A small helical binder for a cadmium- and lead-responsive regulator

The binder covers a surface near the amino terminus of its target, the Cd(II)/Pb(II)-responsive transcriptional regulator from Pseudomonadota. This surface consists mainly of two short helices, the loop between them and a neighbouring pair of strands. All structures and outcomes here are computed, so each effect on binding is a prediction that has not been measured.

Target sequence: MRIGELARQAGTEVETIRYYEKEGLLSAPARNASGYRMYQSQHLSELNFILHCRSLDMSLAEIRQLANYRDNPALGCAETNAMIDQHIQNVHQQLDKLHRLEQQLIMLRERCTDEYPANKQCGILQTLLTAAEQAPSPCKCRGVLNSLIAAAEGESCPCHSAESCSLQREAERCSHTACQHE

Starting binder, 66 residues: GPEEDLSPSDRRLLDRFRDLLREHGGDVNEAYFEFESSLYSHFKSQDEVDDFYDRYMKPYSRRRLR

The two are predicted to dock like this:
Amino acid sequence: MRIGELARQAGTEVETIRYYEKEGLLSAPARNASGYRMYQSQHLSELNFILHCRSLDMSLAEIRQLANYRDNPALGCAETNAMIDQHIQNVHQQLDKLHRLEQQLIMLRERCTDEYPANKQCGILQTLLTAAEQAPSPCKCRGVLNSLIAAAEGESCPCHSAESCSLQREAERCSHTACQHE
Amino acid sequence: GPEEDLSPSDRRLLDRFRDLLREHGGDVNEAYFEFESSLYSHFKSQDEVDDFYDRYMKPYSRRRLR
């Protein structure tokens, strides 16, 4: 098959296929009698393998490692297991970051409701504008924005009173549920 | 620029590809798949196909891999 059919069957772009061939991840295709590149079912299988690894957020260097293990079965699974364990750990870190972002947005959204009269100022904008006028909080578990929201609701973060959260080495978890470390 | 060097027949080929892109709503894969037979019929070698692709078609790809 020509490169366009390979791209269509794999659900990717021709430029992606040419890049993987240039990088040595995809096997070079045979040439037909006229000298044109002709891809076979093996190339589709190789390309699908690469694309599946990319969908798991693997780098090209990591995909090369997996391809080497595939081609040299005498290599132990320990390196592959360690690489997958590292990816799981990286995914957990990203989930934690997104969870903190979600909580911050929820708290910010609670500063305003659509039921307010038209002449009332938006609590979201007031909170953001007030935070922009202040220096960063020394307590990383709340930050300036979260501290302003908590203060408006009559709450306080224990981290501010007992220690400088910015000086805590490991950012130990606070017992306060509204207060989270980076 | 690069289009200044196109022969009239190569320019018609490029215009054909751009028309296919518009017809497919910018879907490079569908446009390329439909265009490919015209591209290979127009040139006499893989090197000429590759050179035309690299100069005039590659810029429409949005994916870059590291």

The binder's second helix lies against target Arg2 through Arg8 and reaches Tyr36. Its third helix faces target Glu15, Arg18 and Arg37, and its tail runs toward target Tyr19. Each mutant is made from the baseline, the best design so far, and compared with it.

The first mutant combines Asn29→Lys and Arg66→Gln, and computed binding goes up sharply. In the second helix, Asn29 hydrogen-bonds to the backbone of target Thr12 and rests against Glu13, whereas Lys29 lies along target Gly11 and Thr12. At the tail's tip, a faint contact with target Tyr19 gives way to an equally faint one with Arg54. Lysine may suit the nearby acidic Glu13, or removing an arginine may ease repulsion from target Arg54, but neither change is tested alone. Both enter the baseline.

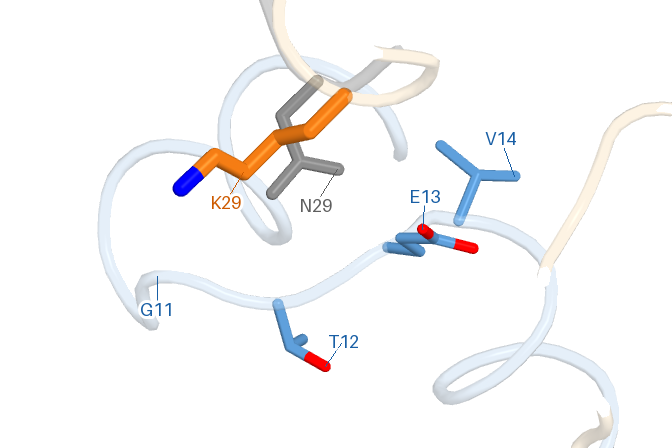
Asn29→Lys near target Gly11, Thr12 and Glu13, with the old side chain gray, the new one orange and target residues blue. Dashes in these pictures mark polar contacts in a single prediction; some don't hold up in repeat predictions, and the text doesn't count them.

With Glu36→Asp and Tyr40→His, computed binding goes down steeply. In the baseline, these second-helix residues both lean on target Arg2, while Glu36 hydrogen-bonds to the backbone of target Gly4 and Tyr40 meets target Tyr36. The mutant has no reliable predicted placement. Aspartate may be too short for that hydrogen bond, and histidine offers a smaller ring; either could be responsible.

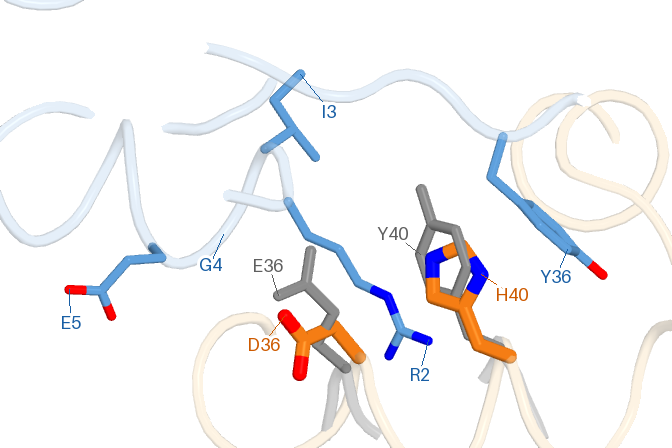
Glu36→Asp and Tyr40→His overlaid on the baseline pose, by target Arg2, Gly4 and Tyr36.

Gln46→Tyr sends computed binding far down. From the third helix, Gln46 fits against target Tyr36 and Arg37 and hydrogen-bonds to the latter's backbone. With tyrosine, how the chains meet becomes uncertain. A rigid ring probably cannot reproduce the fit of a slim amide against this strand.

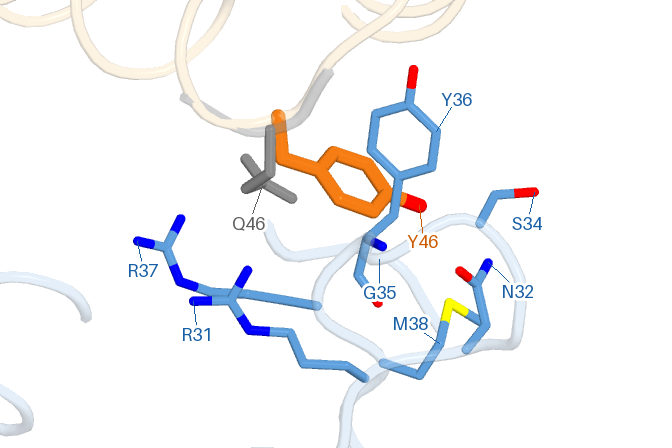
Gln46→Tyr overlaid on the baseline pose, by target Gly35, Tyr36 and Arg37.

Phe33→Leu together with Arg62→Lys leaves computed binding about level. Phe33, in the second helix, covers target Glu5 and Arg8, while leucine keeps only Arg8. In the tail, the backbone hydrogen bond from position 62 to target Glu13 fades to a glancing contact. Binder Asp50 gains a salt bridge to target Arg18, which may offset these losses. Neither change is kept.

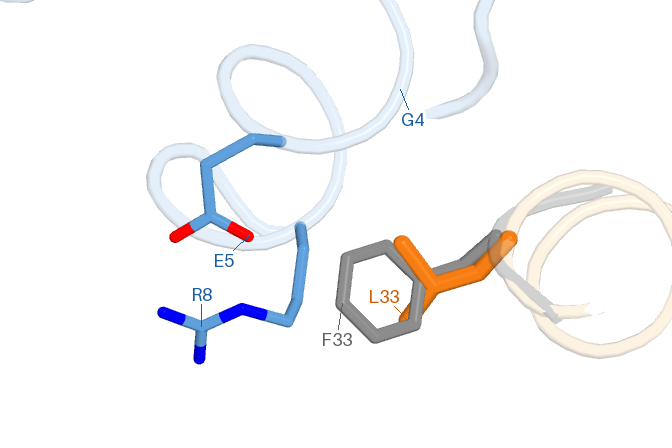
Phe33→Leu beside target Gly4, Glu5 and Arg8.

Made alone, Phe33→Leu again barely moves computed binding. Leucine now touches target Gly4 and Arg8, and the Asp50 bridge to target Arg18 reappears. An aliphatic side chain seems to cover this helix about as well as an aromatic one. The baseline retains phenylalanine.

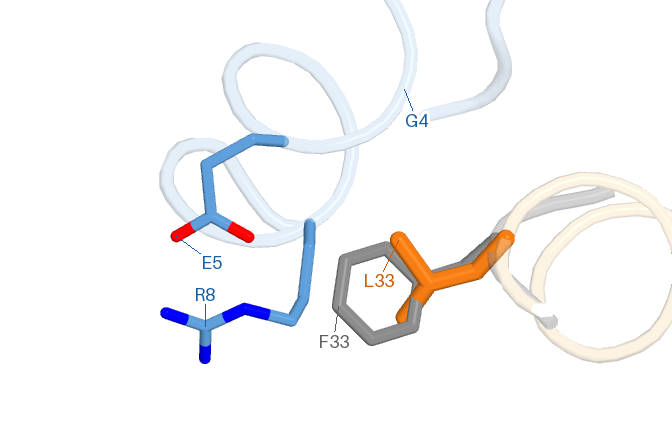
Phe33→Leu with target Gly4, Glu5 and Arg8.

After Arg64→Glu, computed binding is essentially unchanged. Neither side chain at this tail position makes a lasting contact with the target, which probably explains why even a charge reversal matters so little. Arg64 stays.

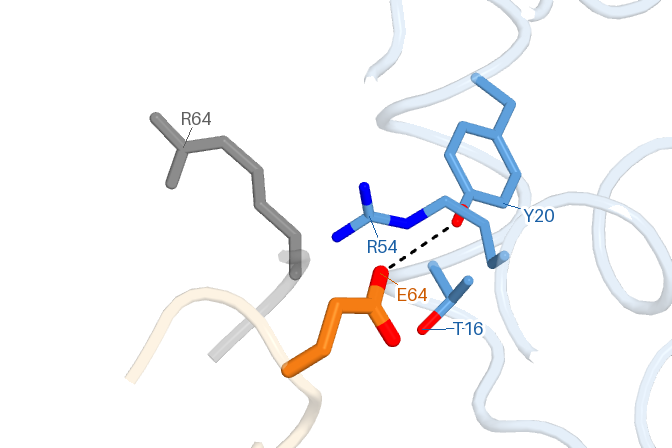
Arg64→Glu with the old binder overlaid on the new pose, near target Thr16, Tyr20 and Arg54.

Asp50→His brings computed binding down heavily. Asp50, in the third helix, forms a salt bridge with target Arg37 and sits near Arg18. Histidine is bulkier and lacks the negative charge, and the mutant finds no dependable binding position. The likely lesson is that these arginines need an acidic partner.

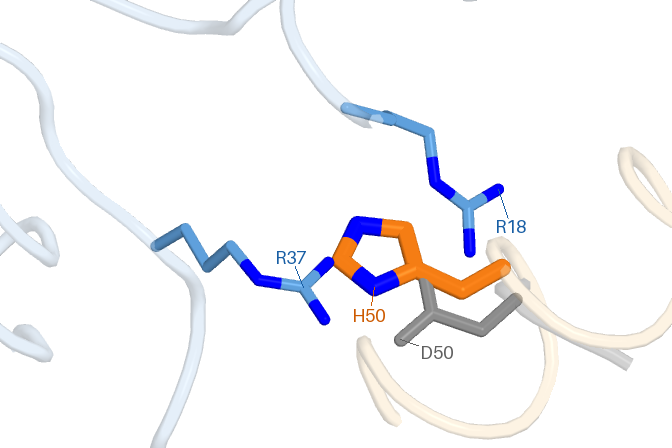
Asp50→His overlaid on the baseline pose, by target Arg18 and Arg37.

Gln66→Glu holds computed binding roughly steady. Glutamine only brushes target Arg54, and glutamate makes no persistent contact. Opposite charges might be expected to pair, but a loose chain end may be too mobile to hold them together. The change is set aside.

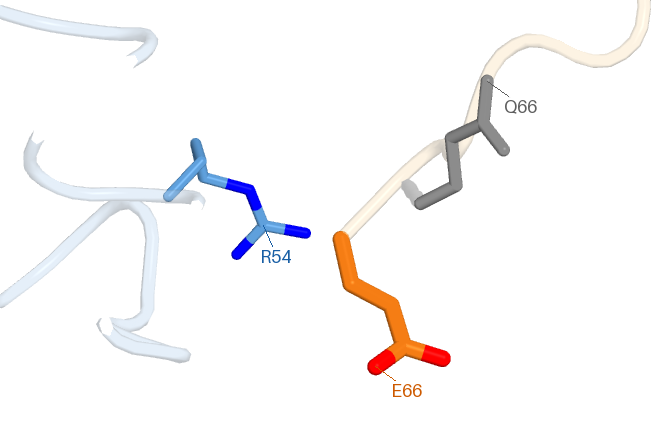
Gln66→Glu with the old binder overlaid on the new pose, near target Arg54.

When Gln46→Lys is paired with Lys58→Arg, computed binding goes down by a wide margin. In the baseline's third helix, Gln46 bonds to the backbone of target Arg37, and Lys58 lies against target Glu15 in a salt bridge. The mutant's placement is unresolved. Arginine preserves the charge at 58, whereas lysine at 46 removes the amide and puts a positive charge beside target Arg37. Position 46 is thus the stronger suspect, though the pairing prevents proof.

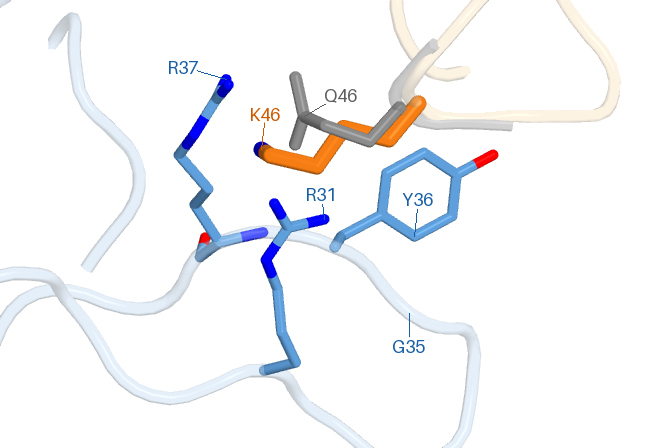
Gln46→Lys overlaid on the baseline pose, by target Arg31, Tyr36 and Arg37.

With Arg63→Ala, computed binding goes up. Arg63 has no stable contact with the target, but alanine settles against target Glu15, and binder Leu65 gains a backbone hydrogen bond to target Tyr19. A small side chain apparently lets the tail lie closer to the target helix. Ala63 joins the baseline.

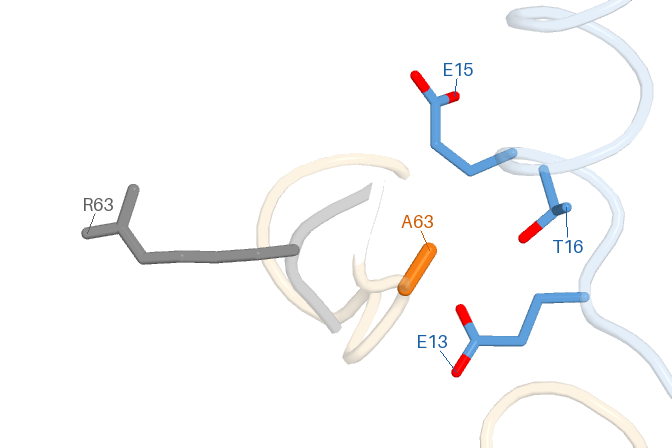
Arg63→Ala with the old binder overlaid on the new pose, near target Glu13, Glu15 and Thr16.

Gln66→His makes no appreciable difference to computed binding. In this baseline, the terminal residue hydrogen-bonds to target Arg54 through its backbone, which histidine does too. A bond made by the main chain need not depend on the side chain. Gln66 remains.

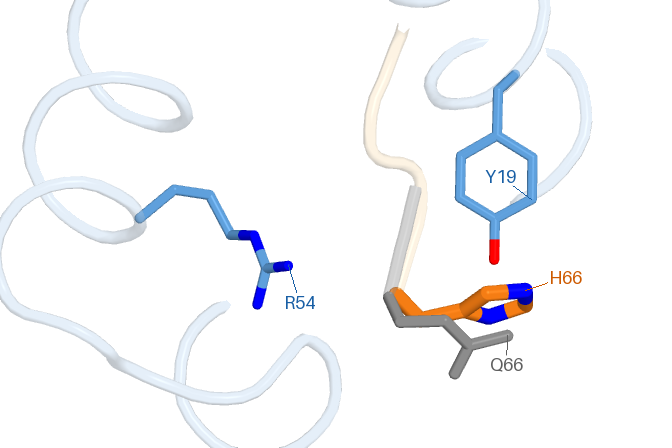
Gln66→His near target Tyr19 and Arg54.

Combining Ala63→Tyr with Gln66→Asp drives computed binding well down. Tyrosine spreads over target Glu15, Thr16 and Tyr19, and aspartate trades the backbone bond for a salt bridge to target Arg54 and contact with Leu60. However, binder Leu65 loses its hydrogen bond to target Tyr19, and binder Asp54 comes close to the like-charged target Glu15. The ring may displace the tail, although aspartate could share the blame. Added contacts do not guarantee a better prediction.

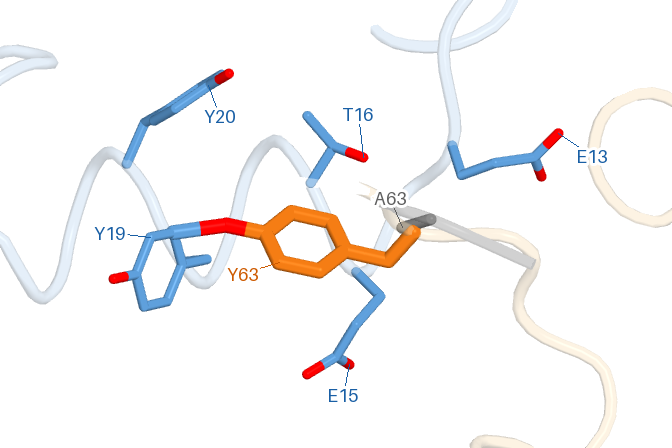
Ala63→Tyr among target Glu15, Thr16 and Tyr19.

For Tyr32→Ile plus Leu65→Phe, computed binding stays much the same. In the second helix, Tyr32 covers target Ile3, Gly4 and Val14, while isoleucine reaches only Val14. Phe65 gives up the backbone bond to target Tyr19 but lies across Glu15, Thr16 and Tyr19. Elsewhere, binder Glu30 and Glu36 add contacts with the target's first helix, while Tyr53, Ala63 and Gln66 lose some of theirs. Gains and losses may cancel, and the baseline stands.

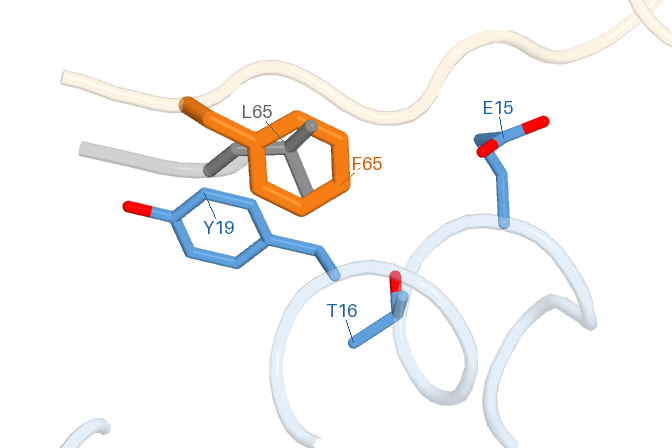
Leu65→Phe beside target Glu15, Thr16 and Tyr19.

Lys29→Phe and Ala63→Gly together push computed binding a long way down. Position 29 shifts from target Thr12 and Glu13 to Arg8 and Thr12, and binder Phe33 loses touch with target Gly4 and Glu5. Glycine replaces alanine's contact with target Glu15 by a backbone hydrogen bond to Thr16. Once more, binder Leu65 loses its bond to target Tyr19 and binder Asp54 nears target Glu15. A nudged helix or a floppier tail could each explain the drop.

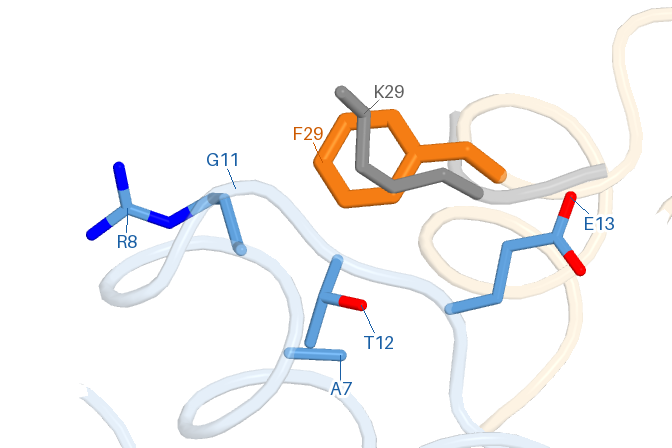
Lys29→Phe near target Arg8, Thr12 and Glu13.

Phe33→Leu, now on the baseline containing Ala63, leaves computed binding about where it was. Leucine keeps contact with target Gly4 and Arg8 but lets go of Glu5. Binder Asp50 again bridges to target Arg18, while binder Leu65 loses its bond to target Tyr19, so that bond alone is unlikely to explain the earlier drops. Phe33 is retained.

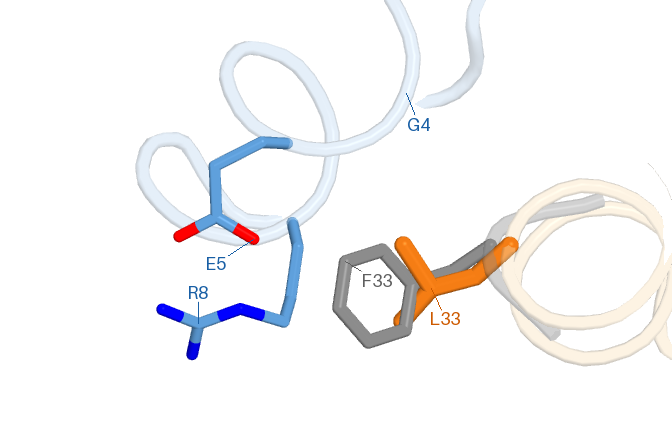
Phe33→Leu against target Gly4, Glu5 and Arg8.

Arg64→Gln with Gln66→Asn moves computed binding neither clearly up nor down. Position 64 loses only a passing contact with target Arg54, and asparagine preserves the backbone bond to that residue. Binder Asp50 gains the bridge to target Arg18, while Phe33 slips off target Gly4. These tail side chains appear to contribute little, and neither change is adopted.

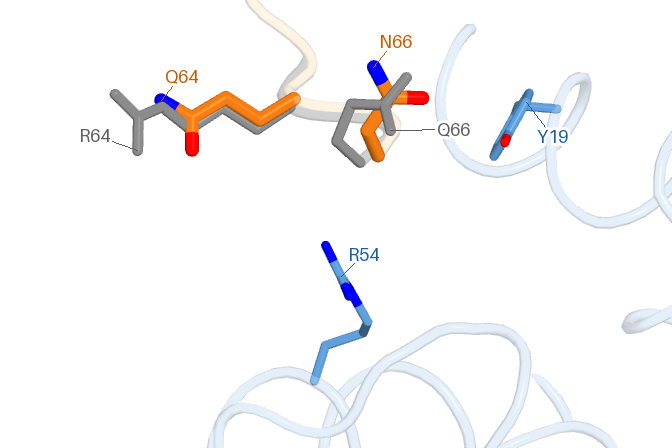
Arg64→Gln and Gln66→Asn near target Tyr19 and Arg54.

On making Glu36→Lys, computed binding goes down drastically. Glu36 rests against target Arg2 and hydrogen-bonds to the backbone of Gly4, at the start of a helix, where exposed amide groups favor a negative charge. Lysine cannot accept such a bond and probably repels target Arg2. No trustworthy arrangement of the complex emerges.

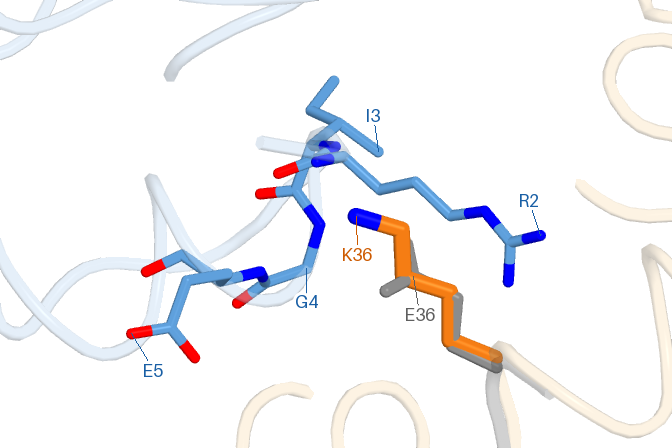
Glu36→Lys overlaid on the baseline pose, by target Arg2, Ile3 and Gly4.

Glu36→Arg accompanied by Ser61→Ile takes computed binding far down as well. Besides the glutamate's contacts, this removes the tail serine that hydrogen-bonds to target Glu13 and touches Glu15. The mutant cannot be placed with confidence. Given the lysine result, a positive charge at 36 could be enough to account for this, so the cost of isoleucine is unknown.

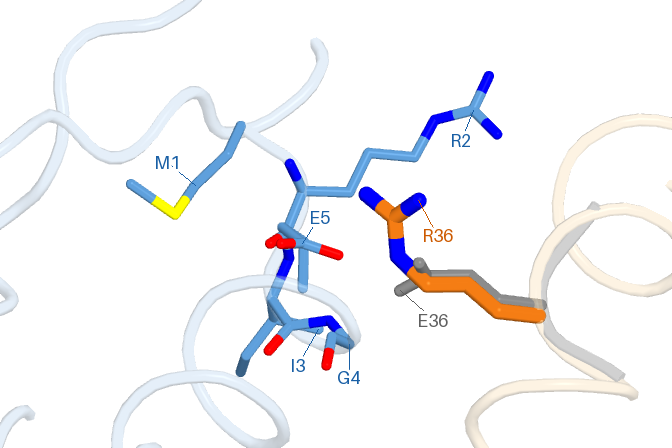
Glu36→Arg overlaid on the baseline pose, by target Arg2, Ile3 and Gly4.

The best design overall carries Asn29→Lys, Arg63→Ala and Arg66→Gln. Its computed binding is far above that of the starting binder, and its interface is predicted with confidence.

Final binder: GPEEDLSPSDRRLLDRFRDLLREHGGDVKEAYFEFESSLYSHFKSQDEVDDFYDRYMKPYSRARLQ

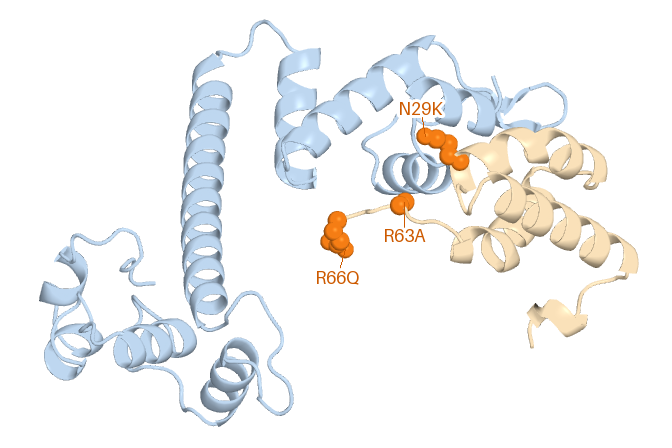
The whole final complex, with the target pale blue, the binder pale orange and side chains that differ from the start as orange spheres.

The predictions favor a binder with glutamate at 36 to meet target Arg2 and the Gly4 backbone, glutamine at 46 against the target's strand, and aspartate at 50 opposite target Arg37. Around these, binder Tyr40 and Tyr53 supply aromatic packing, while Asp54 pairs with target Arg18 and Lys58 with target Glu15, though none of them is tested singly. Position 33 accepts phenylalanine or leucine. Alanine is favored at 63, and lysine at 29 is supported jointly with the replacement of Arg66. Positions 64 and 66 tolerate several polar side chains. The predictions argue against positive charge at 36, a bulky ring at 46 and loss of the acid at 50. Less firmly, because the changes come in pairs, they also discourage shortening Glu36 or Tyr40, lysine at 46, phenylalanine at 29, and tyrosine or glycine at 63.